# Designing a nanobody against CcgAII

The target is the CcgAII protein from Enterobacterales: MCEYHDYEIINKYRNIFSELSKTEQSRCGCVYEMYQRNLSTAIDGYLSELTQEDKRKVIQLARAEFDYISPEEITEAIRQNQEDGYCSHGLDPNCCPLGCGDI

The starting nanobody, numbered sequentially along its chain, is: QVQLVESGGGLVQAGGSLRLSCAASGITFPLHPMGWYRQAPGKERELVAGIGRAGIVKYYADSVKGRFTISRDNAKNTVYLQMNSLKPEDTAVYYCAAKEKLLRPFDYWGQGTQVTVSS

Predicted complex (target, then binder):
């Protein structure tokens, strides 16, 4: 039953994250970096509903298959990028010309 | 020390196909998301396709969706772009790129390979 539960939870979230990936790609035909950030943020919404044990397994899936980056990693990357002269989307100080806006 | 070397470009008639390859060295390739960019004369460089580290997550520009397929072989340190149903508008220099820093432009770039699609 524990192995069946793990299989079931992983398959459930693989399907959910696959649909999120399609949604985020279709929302914005812009830079890959915005796609990765938006997908990771959407994934975070689902992690909050999980038990600690299931959360660990689902994070492993997200990192392995969906290039997931945590809120802490996003915050640190934005801070470092701004120090290096990039805007909050990783572009020059005049910001993203594609209109990928703040979300 | 990092090198990305594109190959497979050339001249092709509209409706034809080409397969681009990009061989990577000097990085731990499986740790890097990869991408293909292109730049036509007088235009800004644009993302064509991106692929996650495991080769499962893929992203395509609307203009190539359904015609181009990105893939990777982590055992060969190589990323590919299969380009089908080519149009004159696809004429550009195509660049392979590798990502290291989060949430900013790709860090490593190849020298590019010319793709020319004639009418």
């Amino acid at each position: 039953m524990c192995e069946y539960h793990d299989y079931e939870i992983i398959n459930k979230y693989r399907n959910i994250f696959s649909e999120l990936s399609k949604t985020e790609q279709s929302r914005c035909g812009c830079v890959y970096e915005m796609y990765q950030r938006n997908l990771s943020t959407a994934i975070d919404g689902y992690l909050s509903e999980l038990t600690q044990e299931d959360k660990r397994k689902v994070i492993q899936l997200a990192r392995a298959e969906f290039d997931y980056i945590s809120p802490e990693e996003i915050t640190e990357a934005i801070r470092q990028n701004q120090e290096d002269g990039y805007c909050s989307h990783g572009l020059d100080p005049n910001c993203c010309p594609l209109g990928c806006g703040d979300i | 020390q990092v090198q990305l070397v594109e190959s497979g470009g050339g001249l092709v008639q509209a409706g034809g196909s080409l397969r681009l390859s990009c061989a990577a060295s000097g990085i731990t390739f499986p740790l890097h998301p990869m991408g293909w960019y292109r730049q036509a004369p007088g235009k800004e460089r644009e993302l064509v396709a991106g692929i996650g580290r495991a080769g499962i997550v893929k992203y395509y520009a609307d203009s190539v969706k359904g015609r181009f397929t990105i893939s990777r072989d982590n055992a060969k340190n190589t990323v590919y772009l299969q380009m089908n149903s080519l149009k004159p508008e696809d004429t550009a220099v195509y660049y392979c790129a590798a990502k290291e820093k989060l949430l900013r432009p790709f860090d490593y770039w190849g020298q590019g390979t010319q793709v020319t699609v004639s009418s």

None of these binders has been made or assayed, so all structures and binding effects are predictions.

## CDR2 and CDR3 along the target's helices

What does Val57Ile + Phe106Tyr do to the nanobody? Predicted affinity hardly changes, and the starting design remains the incumbent. In CDR2, isoleucine keeps valine's contact with target Phe66 and trades target Tyr35 for Asp67. In CDR3, phenylalanine rests against target Tyr32, whereas tyrosine only grazes it and neighboring Glu33.

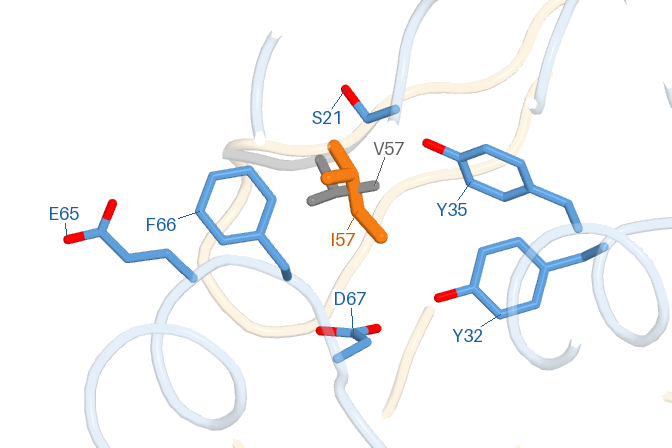
Val57Ile is shown with the old side chain gray, the new one orange, and target residues, including Tyr35, Phe66 and Asp67, blue. The close-ups each come from a single predicted structure, whose polar contacts are dashed; the text counts only contacts that most of the models share.

How does Tyr59Trp + Arg104Thr fare? It is expected to reduce affinity sharply. In CDR2, Tyr59 touches target Gln25, Tyr32 and Tyr35 and hydrogen-bonds to the Cys30 backbone; tryptophan reaches only Gln25 and Gly29. In CDR3, threonine still meets target Tyr86 but loses arginine's hydrogen bond to Asn81 and salt bridge to Asp84. Binder Lys101 pairs with that aspartate instead, apparently without making up the loss.

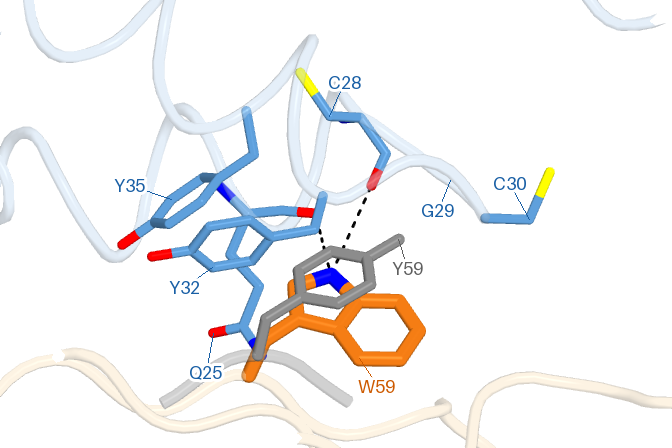
Tyr59Trp appears with target Gln25, Gly29, Tyr32 and Tyr35.

What about Ala54Asp + Phe106Leu? Predicted affinity is far lower, and the mutant cannot be placed reliably on the target. Ala54 in CDR2 only brushes target Ala64, while Phe106 lies against target Tyr32. Either the added charge or the missing aromatic ring could be responsible.

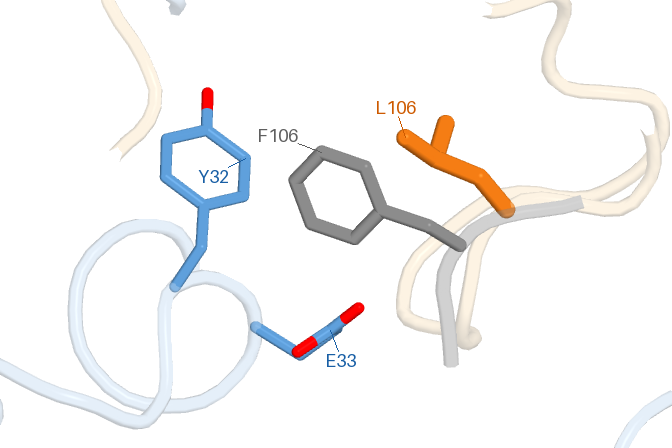
Phe106Leu is drawn beside target Tyr32 and Glu33.

Does Val57Met + Leu103Lys help? Predicted affinity is much lower, with no dependable bound structure. In CDR3, Leu103 sits among target Arg37, Ile69, Ile74 and Ala77. Lysine plausibly suits neither the nonpolar side chains nor the arginine there, although methionine could also disturb Val57's fit against target Tyr35 and Phe66.

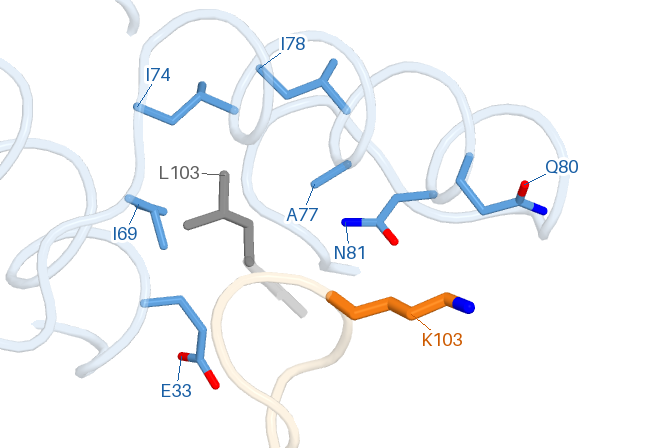
Leu103Lys is overlaid on the incumbent's pose, near target Ile69, Ile74 and Ala77.

What if the same positions take Val57Asn + Leu103Met? This pair is expected to enhance affinity, and the mutant becomes the incumbent. Where valine offers only nonpolar contact, asparagine hydrogen-bonds to target Tyr35, Gln36, Asp67 and the Phe66 backbone. Methionine retains leucine's neighbors and its backbone hydrogen bond to target Asn81. The new polar network is a plausible source of the gain, but neither edit is tried alone.

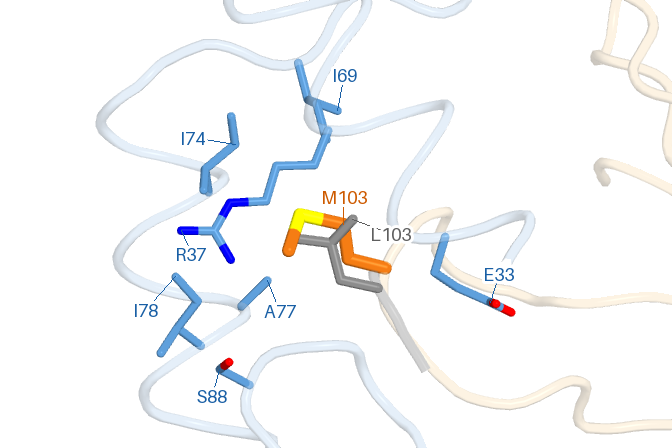
Leu103Met is shown among target Arg37, Ile69, Ile74 and Ala77.

## The surface around target Asp67

Where does Arg53Ala + Asn57His lead? To far lower predicted affinity, with no trustworthy pose. In CDR2, Arg53 holds target Asp67 through a salt bridge and a backbone hydrogen bond. Alanine cannot form the bridge, and histidine may not reproduce asparagine's bonding geometry.

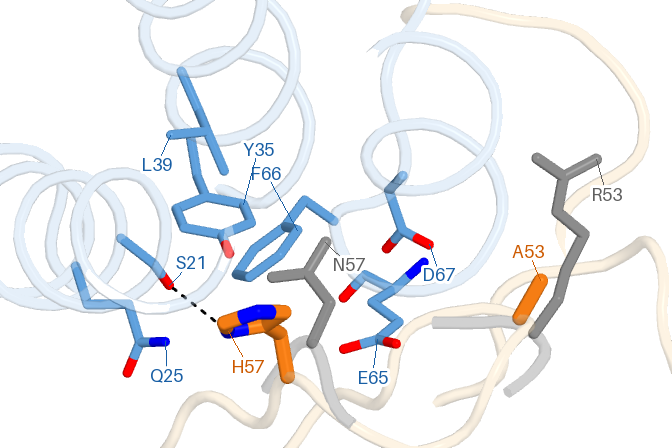
Arg53Ala + Asn57His appears with target Tyr35, Phe66 and Asp67.

How does Arg53Leu + Asn57Gly compare with the incumbent? It is expected to reduce affinity greatly, and its placement is uncertain. Leucine has no charge and glycine no side chain, so target Asp67 presumably loses both side-chain partners.

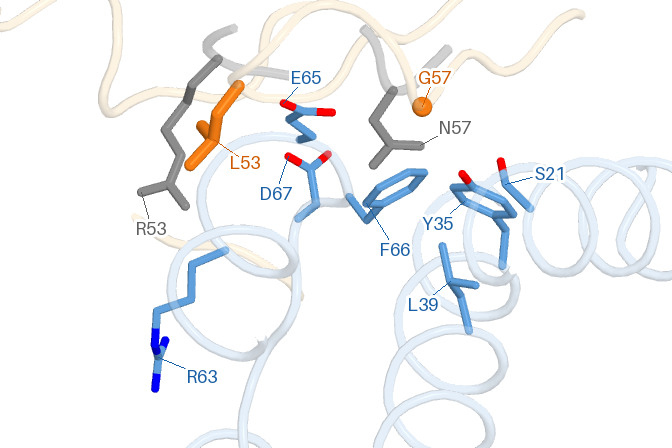
Arg53Leu + Asn57Gly is drawn with target Tyr35, Arg63, Phe66 and Asp67.

And Arg53Leu + Pro105Glu? Predicted affinity is again far lower, without a convincing complex. Besides giving up arginine's salt bridge, the mutant replaces a CDR3 proline that leans on target Tyr86 and Gly90. Glutamate might loosen the loop or be repelled by nearby acidic residues.

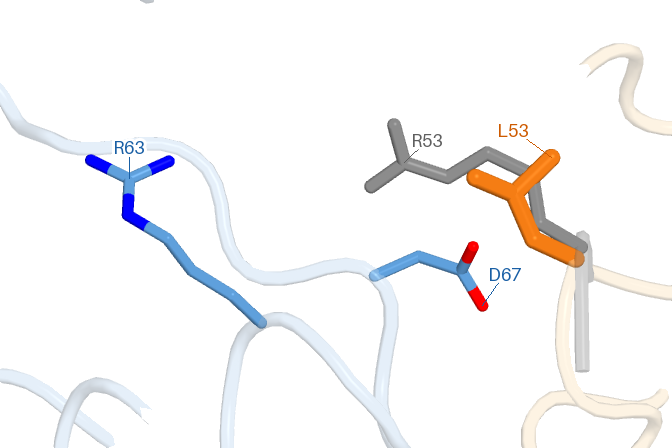
Arg53Leu is laid onto the incumbent's pose beside target Arg63 and Asp67.

## Target Tyr32 and its surroundings

What comes of Pro33Ile + Lys58Arg? Predicted affinity is higher, making this the new incumbent. In CDR1, proline only skims target Tyr32, while isoleucine packs against it, a natural pairing of a branched nonpolar side chain with a ring. Position 58 in CDR2 keeps its backbone hydrogen bond to target Gln25, and binder Tyr60 gains one. Closer packing may explain the gain, though the edits' contributions cannot be separated.

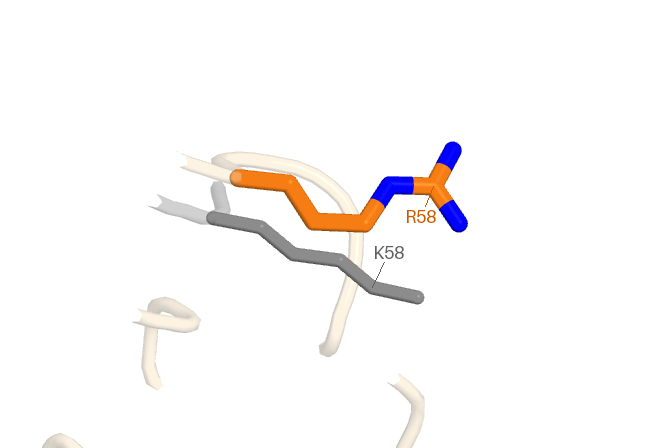
Lys58Arg is shown with no target residue near enough to draw.

What effect does Ile51Gly + Leu102Arg have? It is expected to reduce affinity substantially. In CDR3, arginine preserves leucine's contacts with target Asp67 and Ile69 and bonds to the Asp67 backbone, but brings its positive charge close to target Arg63. Repulsion is one possible cause. Position 51 in CDR2 scarcely meets target Tyr32 either way, though glycine could weaken the nanobody's own packing.

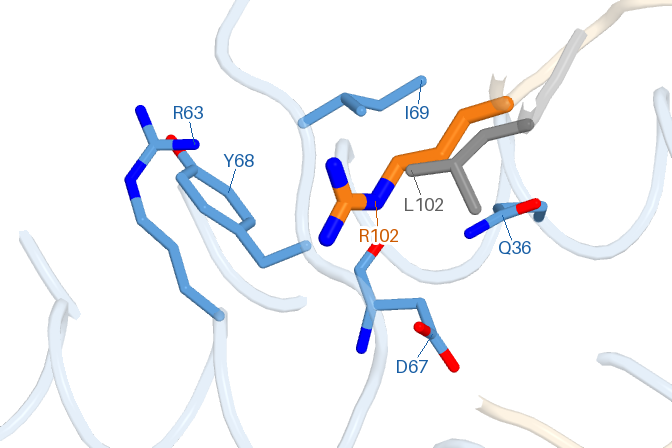
Leu102Arg appears with target Arg63, Asp67 and Ile69.

Which way does Ile56Thr + Tyr59Asn move the design? Predicted affinity is much lower. In CDR2, threonine replaces isoleucine's packing against target Glu65 with a hydrogen bond to its backbone. Asn59 bonds to the target's Gly29 backbone and still touches Tyr32 and Tyr35, but no longer Gln25 or Cys28. Binder Tyr60 also loses its bond to target Gln25. The new hydrogen bonds seem a poor exchange for the lost contacts.

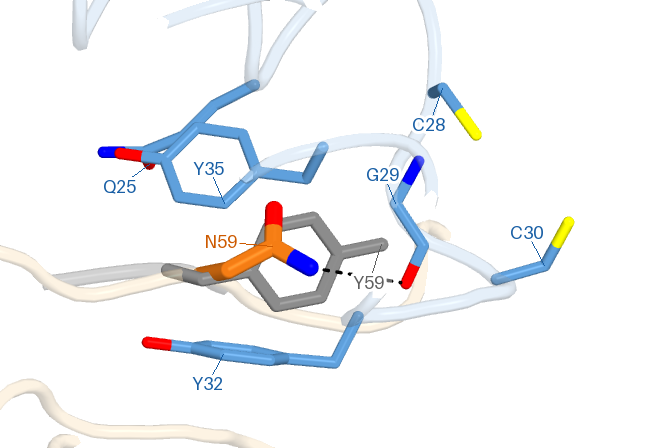
Tyr59Asn is drawn among target Gln25, Cys28, Gly29, Tyr32 and Tyr35.

What happens with Gly52Tyr + Arg104Gly? A large drop in affinity is predicted, and no reliable pose emerges. Gly52 in CDR2 lightly touches target Tyr32 and Asp67, where a ring may not fit. Removing the Arg104 side chain sacrifices its hydrogen bonds to target Gln80 and Asn81 and its salt bridge to Asp84.

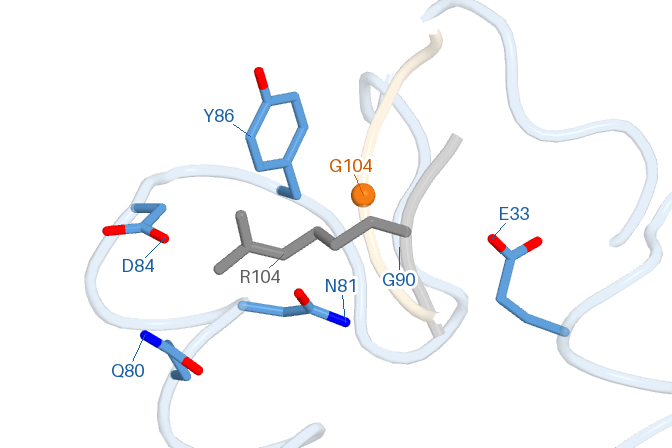
Arg104Gly is shown with target Gln80, Asn81, Asp84 and Tyr86.

Is Ile56Leu + Phe106Glu an improvement? No, predicted affinity is far lower, and the bound arrangement is unresolved. Leucine is a mild change to the side chain resting on target Glu65. Glutamate seems the likelier problem, replacing a ring against target Tyr32 with a negative charge near Glu33.

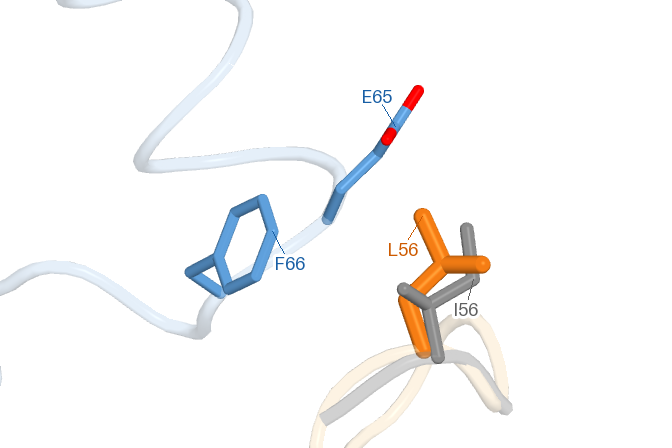
Ile56Leu is superimposed on the incumbent's pose beside target Glu65 and Phe66.

How about Gly52Asn + Asn57Lys? The pair is expected to reduce affinity severely, and yields no credible pose. A side chain at position 52 may crowd target Tyr32 and Asp67. Lysine could attract that aspartate, but cannot both donate and accept side-chain hydrogen bonds as Asn57 can among target Tyr35, Phe66 and Asp67.

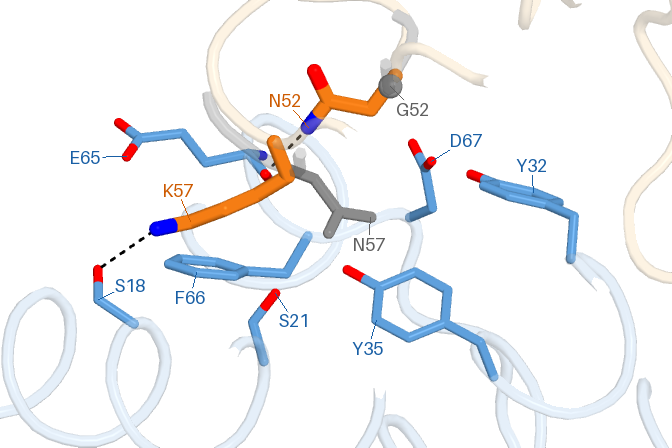
Gly52Asn + Asn57Lys appears with target Tyr32, Tyr35, Phe66 and Asp67.

## CDR3 between target Gln36 and Asp84

What does Arg53Tyr + Leu102Met change? Predicted affinity stays about level, so the incumbent stands. Tyrosine loses the salt bridge to target Asp67 but keeps the packing and backbone bond. Methionine adds target Gln36 to leucine's contacts with Asp67 and Ile69. The bridge therefore looks dispensable, at least in this pairing.

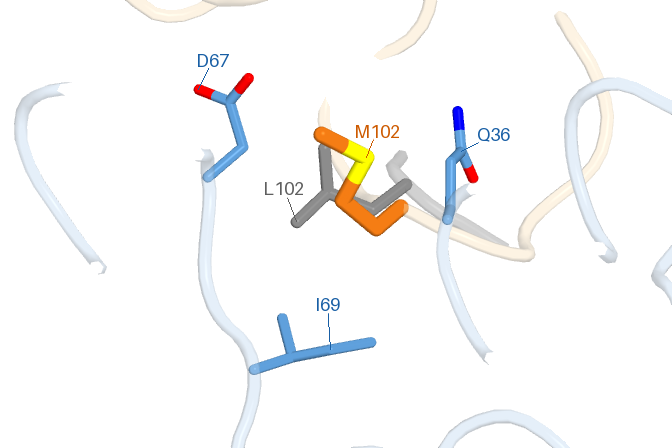
Leu102Met is drawn with target Gln36, Asp67 and Ile69.

How does Lys99Gln + Leu102Pro turn out? It is expected to enhance affinity, and the mutant takes over as incumbent. In CDR3, glutamine exchanges lysine's contact with target Tyr32 and salt bridge to Glu33 for a hydrogen bond to Gln36. Proline keeps target Ile69 and swaps Asp67 for Gln36. Next door, binder Met103 gains a backbone bond to target Gln36 and contacts with Arg37 and Ile78, while leaving Ala77. Proline may steady a favorable loop shape, but the gain belongs to the pair.

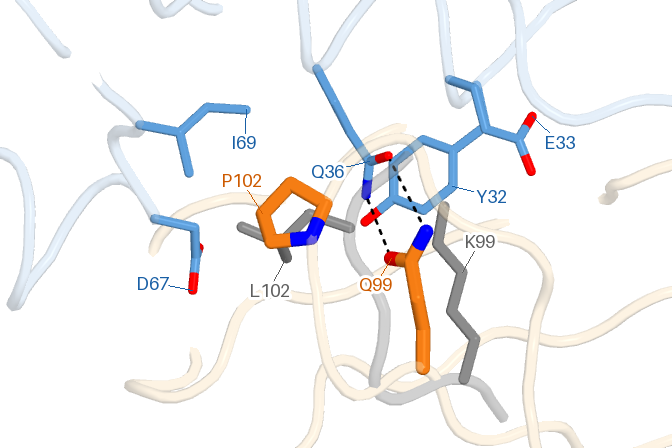
Lys99Gln + Leu102Pro is shown with target Tyr32, Glu33, Gln36 and Ile69.

What follows from Arg104Phe + Phe106Leu? Predicted affinity is far lower, with no well-defined complex. Phenylalanine cannot supply arginine's hydrogen bonds to target Gln80 and Asn81 or its salt bridge to Asp84, and leucine removes the ring beside target Tyr32. Either loss could matter.

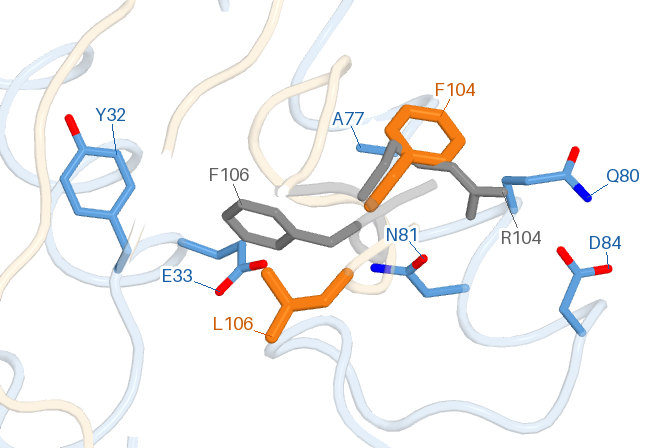
Arg104Phe + Phe106Leu appears with target Tyr32, Gln80, Asn81 and Asp84.

## The whole interface

The best design carries Pro33Ile + Val57Asn + Lys58Arg + Lys99Gln + Leu102Pro + Leu103Met. Its interface is confidently modelled, and its predicted affinity is far higher than the starting nanobody's.

Its sequence is: QVQLVESGGGLVQAGGSLRLSCAASGITFPLHIMGWYRQAPGKERELVAGIGRAGINRYYADSVKGRFTISRDNAKNTVYLQMNSLKPEDTAVYYCAAQEKPMRPFDYWGQGTQVTVSS

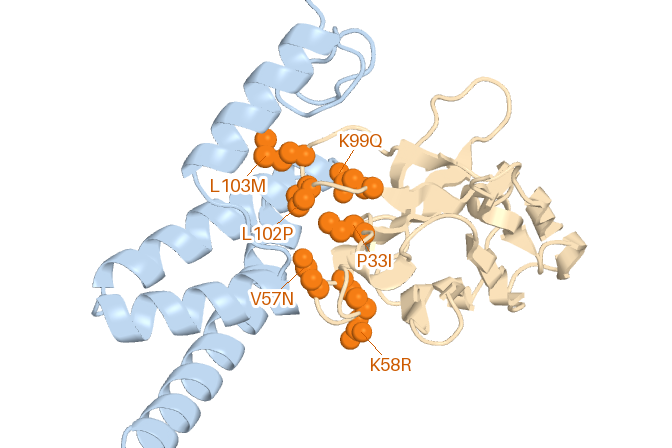
The final complex shows the target in pale blue and the binder in pale orange, with side chains that differ from the start as orange spheres.

The predictions favor a binder that surrounds target Tyr32 with nonpolar and aromatic side chains: Ile33, framework Leu47, Tyr59 and Phe106. In CDR2, they favor a compact amide at 57, bonding to target Tyr35, Phe66 and Asp67, and arginine or possibly tyrosine at 53. The binder's backbone at 58 and 60 holds target Gln25. In CDR3, they favor Gln99 with Pro102 against target Gln36, a nonpolar side chain at 103 among the target's isoleucines, and Arg104 reaching target Gln80, Asn81 and Asp84.

Because the edits come in pairs, the warnings are tentative. The predictions argue against positive charge at binder positions 57, 102 or 103, enlarging Gly52, replacing Tyr59 or Arg104, and losing the aromatic ring at 106.